The target is an ArsR-family regulatory protein from Bacillaceae, and the binder is a nanobody. Each chain is numbered sequentially from its first residue, so the nanobody numbers do not follow an antibody scheme.

Target sequence: MDYTTILRTLAEPSRFQIVKLLRKGPLTVREIAVHLHIRQPLASKHLRVLHEAGMVEFDAGSAKERK

Starting nanobody: QVQLQESGGGLVQAGGSLRLSCAASGRTLSDYVVGWFRQAPGKEREFVAAIIDDGGNTYDADSVKGRFAISRDNAKNTVYLQMNSLKPEDTAVYYCAALRVGLAYSGRGGTGYWGQGTQVTVSS

The poses and the rankings below all come from computed models, and none of the effects on binding has been tested by experiment.

The starting nanobody served as the first reference. The mutant with Tyr105Ala and Gly110Val, both in the third binding loop (CDR3), ranked lower. In the reference, the ring of Tyr105 lay against Ala11, Glu12 and Pro13 of the target; Ala105 had no lasting contact. Position 110 grazed Arg8 before and after. The modelled pose also shifted, bringing binder Val33 onto Leu10 and Phe16 but costing Phe37 its contact with Ile6. A likely reason for the lower rank is the loss of the broad tyrosine side chain, though the two edits were not separated. The reference was unchanged.

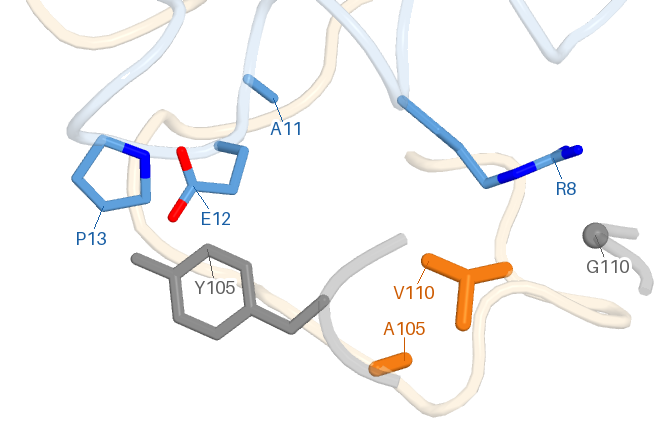
Tyr105Ala and Gly110Val, with the old side chains in gray, the new ones in orange, and target residues Arg8, Ala11, Glu12 and Pro13 in blue. In every panel, a dashed line is a polar contact in that particular model; the description keeps to bonds found in a majority of the models.

The mutant with Leu99Thr and Tyr105Ser, again in CDR3, ranked lower than the reference. Thr99 still rested on Leu7 and Arg8, as Leu99 had. Ser105 lost all three of the tyrosine's neighbors and made only a slight contact with Arg15. Both edits put a smaller, more polar side chain where a larger one had covered the target, which may account for the result. The starting nanobody remained the reference.

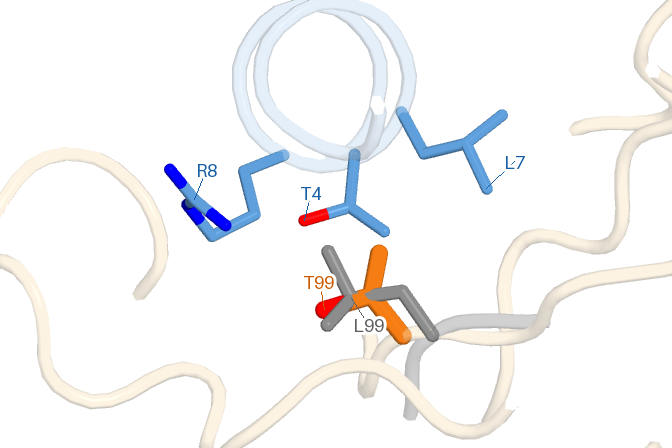
Leu99Thr beside target residues Thr4, Leu7 and Arg8.

Tyr59Phe, at the edge of the second loop (CDR2), was combined with Ala104His and Gly110Ser in CDR3, and this mutant ranked far lower. In the reference, Tyr59 lay among Leu10, Val19, Arg23 and Met55 and hydrogen-bonded to Glu65. Ala104 sat on Arg8, which Gly110 only grazed. The model could not place the mutant with confidence, so its new contacts are unknown. Phenylalanine keeps the ring but lacks the hydroxyl, so it could not have made that bond to Glu65; this may have contributed, alongside the other two edits. The reference stood.

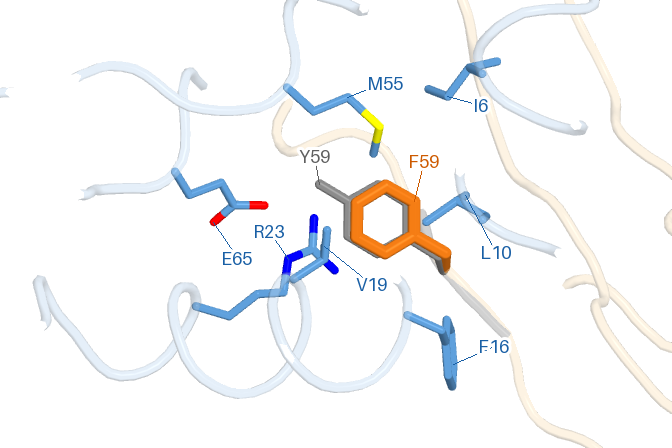
Tyr59Phe, laid onto the reference pose, with target residues Ile6, Leu10, Phe16, Val19, Arg23, Met55 and Glu65.

Next came Ala97Gln, Gly110Ser and Gly112Leu, all in CDR3; the mutant ranked far lower than the reference. The original residues made only light contacts: Ala97 with Thr4 and Leu7, Gly110 with Arg8, and Gly112 with Thr4. No reliable pose emerged for the mutant. Glutamine is larger and more polar than alanine and may have fitted poorly beside Leu7, but the contacts cannot show which edit did the harm. None was kept.

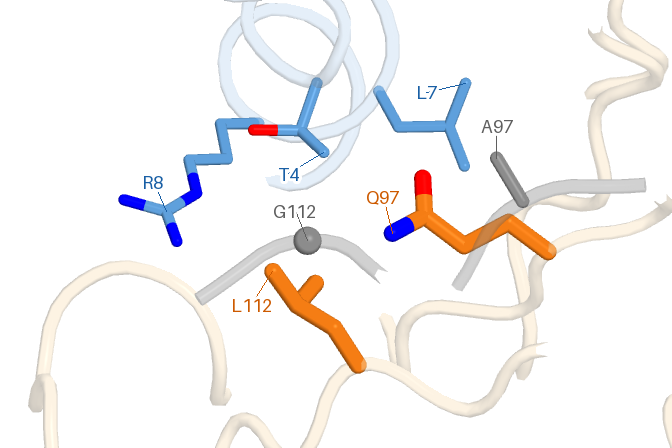
Ala97Gln and Gly112Leu near target residues Thr4, Leu7 and Arg8.

The mutant with Ala104Gly and Tyr105Arg ranked far lower. In the reference, Ala104 lay on Arg8, and its neighbor Tyr105 covered Ala11, Glu12 and Pro13. The arrangement of the mutant was left uncertain by the model. Arginine is long and charged but has no aromatic ring, and the missing ring is a plausible cause that also fits the alanine and serine versions. Still, Ala104Gly changed at the same time. The starting nanobody stayed in place as the reference.

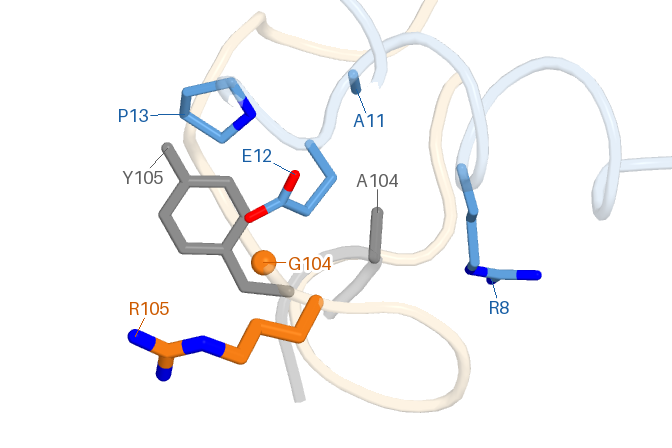
Tyr105Arg and Ala104Gly near target residues Arg8, Ala11, Glu12 and Pro13.

Three edits in and beside CDR2, Ile52Ala, Asn57Gln and Tyr59Pro, gave a mutant that ranked far lower than the reference. Ile52 had rested on Leu10 and Phe16, Asn57 on Phe16, and Tyr59 on the patch ending in its bond to Glu65. The mutant had no trustworthy pose. Alanine and proline offer much less surface than isoleucine and tyrosine, so a loss of nonpolar contact is the likeliest explanation, with no way to divide it among the edits. The reference did not change.

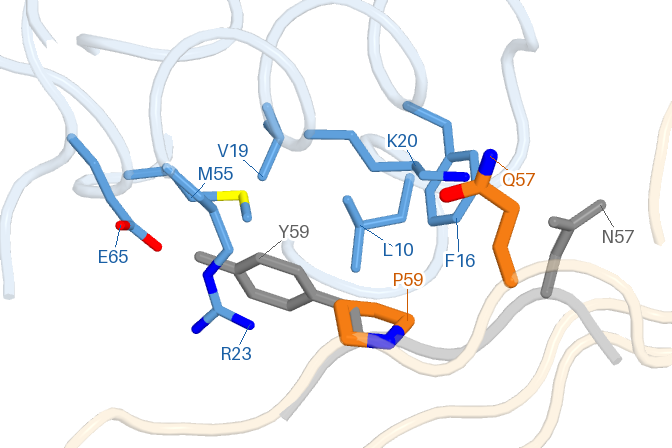
Tyr59Pro and Asn57Gln, laid onto the reference pose, with target residues Leu10, Phe16, Val19, Lys20, Arg23, Met55 and Glu65.

Asn57Ser in CDR2 and Ala104Gly in CDR3 made a mutant that ranked higher. Asn57 had rested on Phe16, whereas Ser57 hydrogen-bonded to both Arg23 and Glu65. Gly104 gave up the contact with Arg8. As the pose shifted, Val33 reached Leu10 and Phe16, and Ile52 added Val19, while Tyr59 lost its bond to Glu65 and its contact with Arg23. Serine's small polar side chain seems suited to this charged pair, although the two edits were not tested apart. Both were carried forward in the new reference.

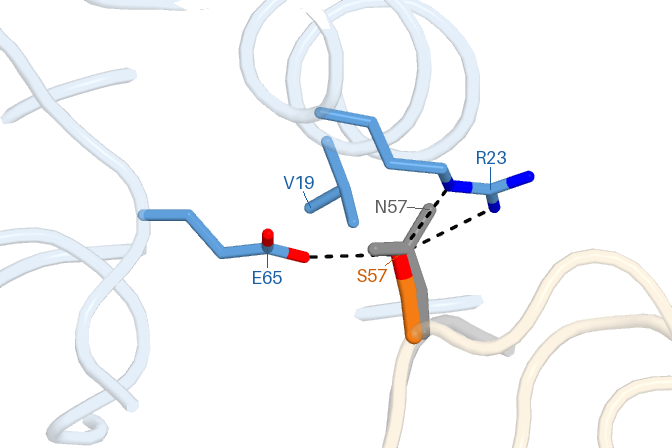
Asn57Ser in the new pose, with the old binder overlaid, and target residues Val19, Arg23 and Glu65.

On that background, Val33Met and Gly35Phe in the first loop (CDR1) were joined by Arg100Ile in CDR3, and the mutant ranked far lower. Val33 had been seated among Leu10, Ala11 and Phe16. Gly35 made a faint contact with Leu7, and Arg100 another with Ala11. The model gave no dependable pose. Phenylalanine is far bulkier than glycine and may have crowded the face next to the target helix, but the other edits could also have contributed. The reference kept its original residues at all three positions.

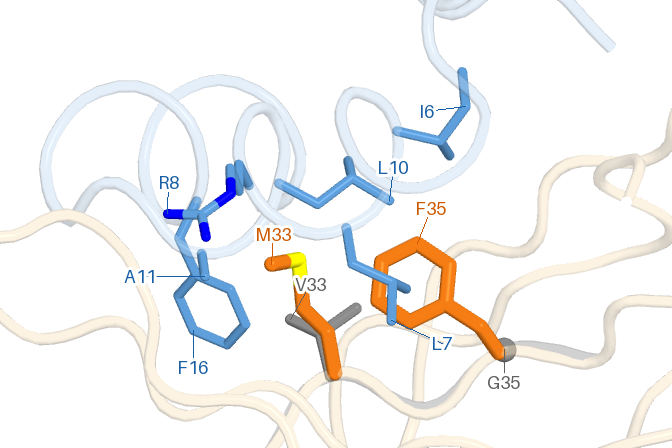
Val33Met and Gly35Phe, laid onto the reference pose, with target residues Ile6, Leu7, Arg8, Leu10, Ala11 and Phe16.

The mutant with Ala50Gly and Ile52Pro, both in CDR2, ranked far lower than the reference. Ala50 had lightly met Ile6, Leu7 and Leu10, while Ile52 was held against Leu10, Phe16 and Val19. Where the edited loop would sit was not predicted with confidence. Proline is smaller than isoleucine, so it probably filled this greasy site less well. Neither edit was adopted.

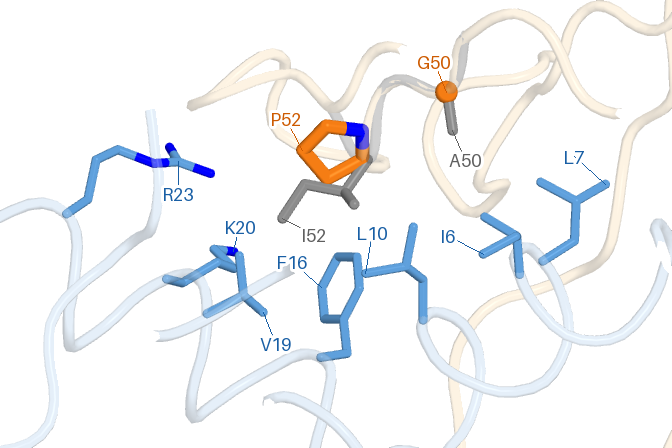
Ile52Pro and Ala50Gly, laid onto the reference pose, with target residues Ile6, Leu7, Leu10, Phe16, Val19, Lys20 and Arg23.

Ser57Asn, which restored the starting residue, was paired with Thr111Ile in CDR3, and the mutant ranked lower. Asn57 only skimmed Lys20 and made neither of serine's hydrogen bonds to Arg23 and Glu65. The salt bridge from binder Asp53 to Arg23 disappeared too, as did the contacts of Tyr105 with Arg8 and Ala11. Ile111 kept Thr4 and added Leu7, and Val101 gained Pro13. The lost polar contacts with charged target residues may have outweighed those nonpolar gains. Ser57 and Thr111 remained in the reference.

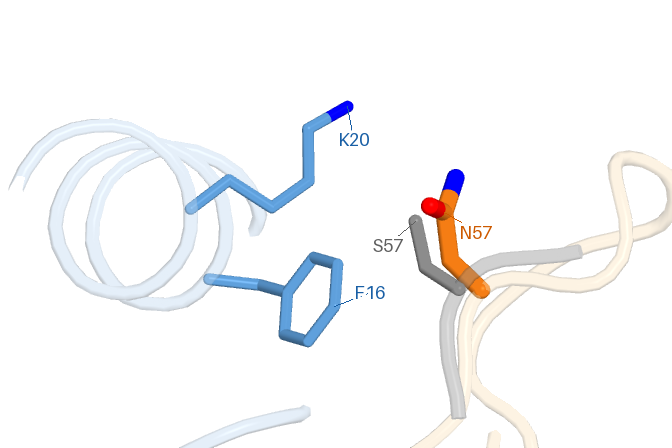
Ser57Asn in the new pose, with the old binder overlaid, and target residues Phe16 and Lys20.

The mutant with Gly109Ser and Thr111Val, both in CDR3, ranked higher than the reference. Gly109 had made no lasting contact; at Ser109 the backbone, not the new side chain, hydrogen-bonded to Arg8. Val111 stayed against Thr4, as Thr111 had. Tyr59 lost Val19 and Tyr105 lost Arg8 as a packing partner. The added backbone bond is a reasonable explanation, but the share owed to each edit is unknown. Both entered the new reference.

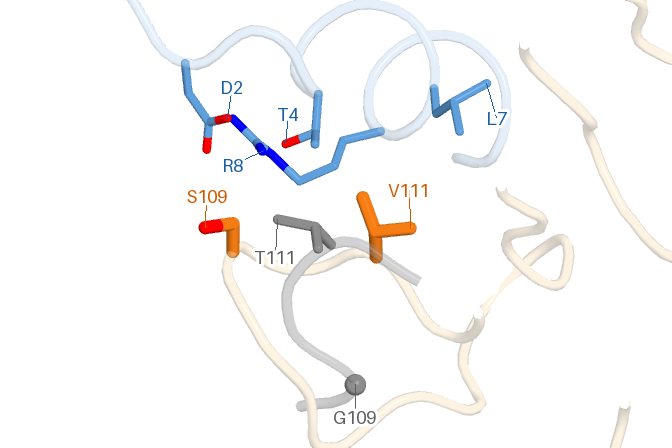
Thr111Val and Gly109Ser near target residues Asp2, Thr4, Leu7 and Arg8.

Ile52Arg and Tyr59Leu, in and beside CDR2, produced a mutant that ranked far lower. The arginine side chain hydrogen-bonded to the backbone of Leu10 and Ala11 and lay on Pro13 and Phe16. Leu59 touched Leu10, Phe16, Val19 and Arg23, where Tyr59 had met Leu10 and Met55. These gains came with a shifted pose in which Val33 left Leu10 and Phe16, and Asp53 lost its salt bridge to Arg23. A charged side chain probably suited this nonpolar pocket less well than isoleucine did. The reference was retained.

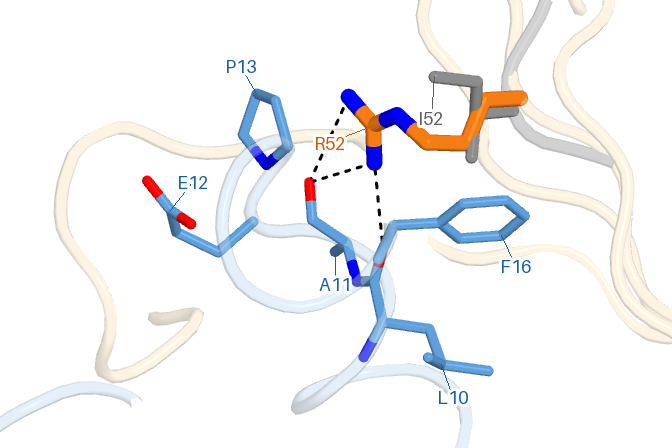
Ile52Arg in the new pose, with the old binder overlaid, and target residues Leu10, Ala11, Glu12, Pro13 and Phe16.

The mutant with Val34Met in CDR1, Ile52Gly in CDR2 and Tyr105Ser in CDR3 ranked far lower than the reference. Gly52 kept only a trace of contact with Phe16, having lost Leu10 and Val19. Positions 34 and 105 made the same slight contacts as before, with Leu7 and Arg8 respectively. Val33 again came away from Leu10 and Phe16, and the salt bridge from Asp53 to Arg23 was lost. Glycine has no side chain to fill isoleucine's place, which is the clearest likely cause, though not an isolated one. Nothing was carried forward.

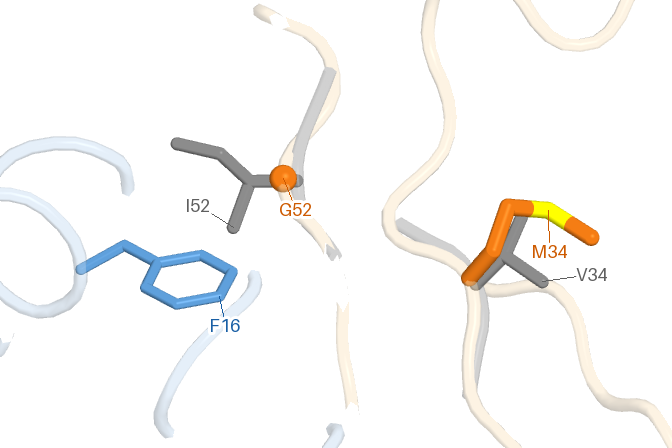
Ile52Gly and Val34Met in the new pose, with the old binder overlaid, and target residue Phe16.

Leu99Asp and Ser109Gln, two CDR3 edits, gave a mutant that ranked far lower. Leu99 had spanned Leu7, Arg8 and Ala11, but Asp99 held only Ala11, with no modelled contact to the oppositely charged Arg8. Gln109 lacked the backbone hydrogen bond that Ser109 had made to Arg8. A short, charged side chain seems a poor substitute for leucine here, though the change at 109 may also have mattered. The reference still carried Leu99 and Ser109.

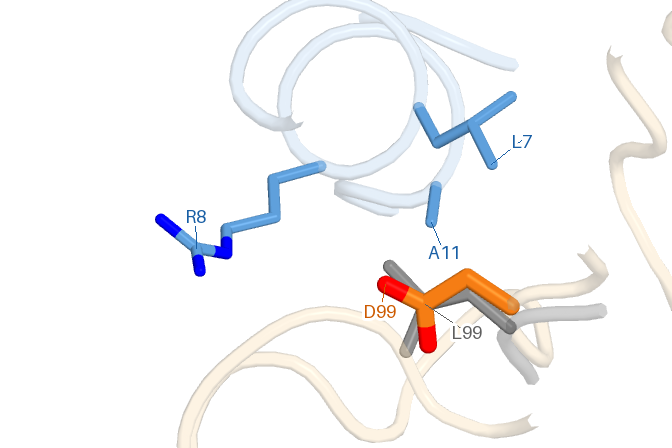
Leu99Asp beside target residues Leu7, Arg8 and Ala11.

Val34Thr in CDR1 was combined with Leu103Asn and Gly112Asp in CDR3, and the mutant ranked higher than the reference. Thr34 grazed Leu7 just as Val34 had. Asn103 made a slight contact with Ala11 where Leu103 had none, and position 112 had no steady contact either way. Val101, which was not edited, gained Pro13. These small changes do not clearly explain the improvement or show which edit mattered. All three became part of the new reference.

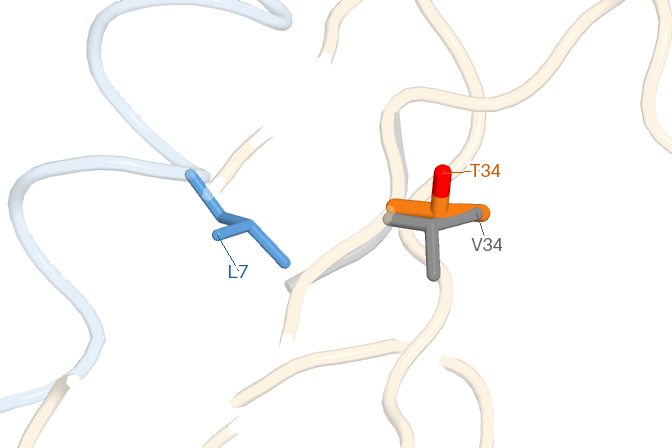
Val34Thr beside target residue Leu7.

The mutant with Gly35Leu in CDR1 and Leu99Glu in CDR3 ranked lower. Leu35 reached Tyr3, but Glu99 kept only Leu7 and lost Arg8 and Ala11. The pose moved: Asp31 formed a salt bridge with Lys20 and met Phe16, and Phe47 gained Tyr3, while Val33 lost Leu10, Ala11 and Phe16. The new contacts apparently did not make up for the nonpolar ones given up. Neither edit was accepted.

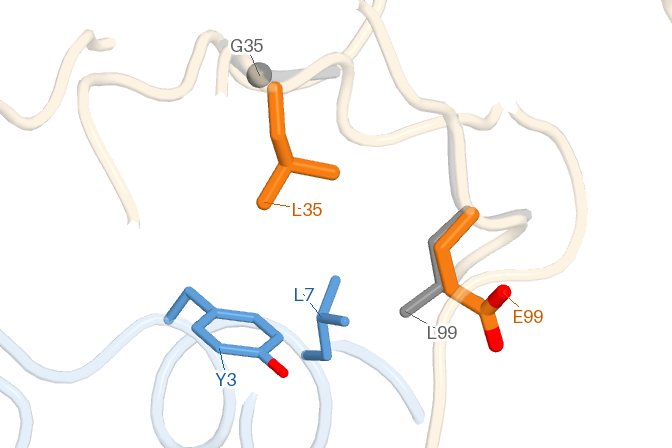
Leu99Glu and Gly35Leu in the new pose, with the old binder overlaid, and target residues Tyr3 and Leu7.

The overall best was therefore the reference carrying Val34Thr, Asn57Ser, Leu103Asn, Ala104Gly, Gly109Ser, Thr111Val and Gly112Asp. It ranked far higher than the starting nanobody.

Final nanobody: QVQLQESGGGLVQAGGSLRLSCAASGRTLSDYVTGWFRQAPGKEREFVAAIIDDGGSTYDADSVKGRFAISRDNAKNTVYLQMNSLKPEDTAVYYCAALRVGNGYSGRSGVDYWGQGTQVTVSS

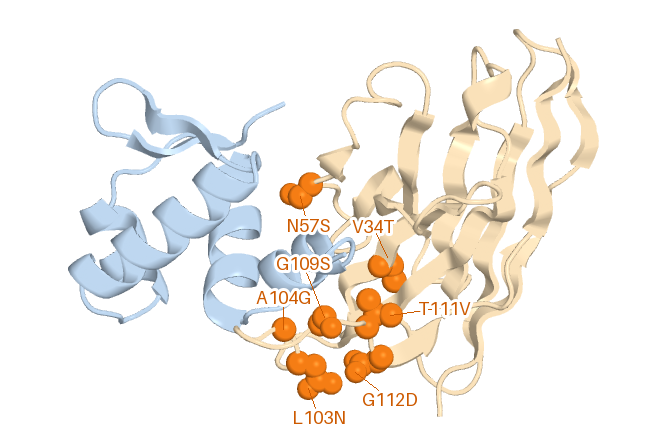
The whole final complex, with the target in pale blue, the nanobody in pale orange, and the side chains that differ from the start as orange spheres.

For this target, the predictions favor a nonpolar core set against the helix residues Leu7, Leu10, Ala11 and Phe16. Binder Val33, Ile52 and Leu99 supply much of it. Position 52 calls for a branched, greasy side chain: alanine, proline, arginine and glycine all ranked far lower there, though always alongside other edits. Leucine is favored at 99, since threonine, aspartate and glutamate each appeared in lower-ranked mutants. Tyrosine is the safest choice at 59, where phenylalanine, proline and leucine all came with large losses, again never alone.

Around that core, the target's charged Arg23 and Glu65 favor small, polar or complementary partners. Ser57 can hydrogen-bond to both, and Asp53 can form a salt bridge with Arg23. Asparagine at 57 ranked below serine in both comparisons, each of which included a second edit.

In CDR3, the final model has backbone hydrogen bonds from Gly102 to Ala11, Arg108 to Arg8, and Gly110 to Thr4, so the loop's shape matters as well as its side chains. Val111 suits the contact with Thr4. Gly110 is best left alone, as valine and serine there appeared only in lower-ranked mutants. Position 105 is less certain: every replacement of its tyrosine came with a lower rank, yet the tyrosine's own contacts dwindled as the designs improved.

The main things to avoid are charge or lost bulk at 52 and 99, and large side chains at Gly35, where both phenylalanine and leucine ranked lower in combination. The benefits of Thr34, Asn103 and Asp112 were predicted only as a group, and their contacts offer no clear rule to copy.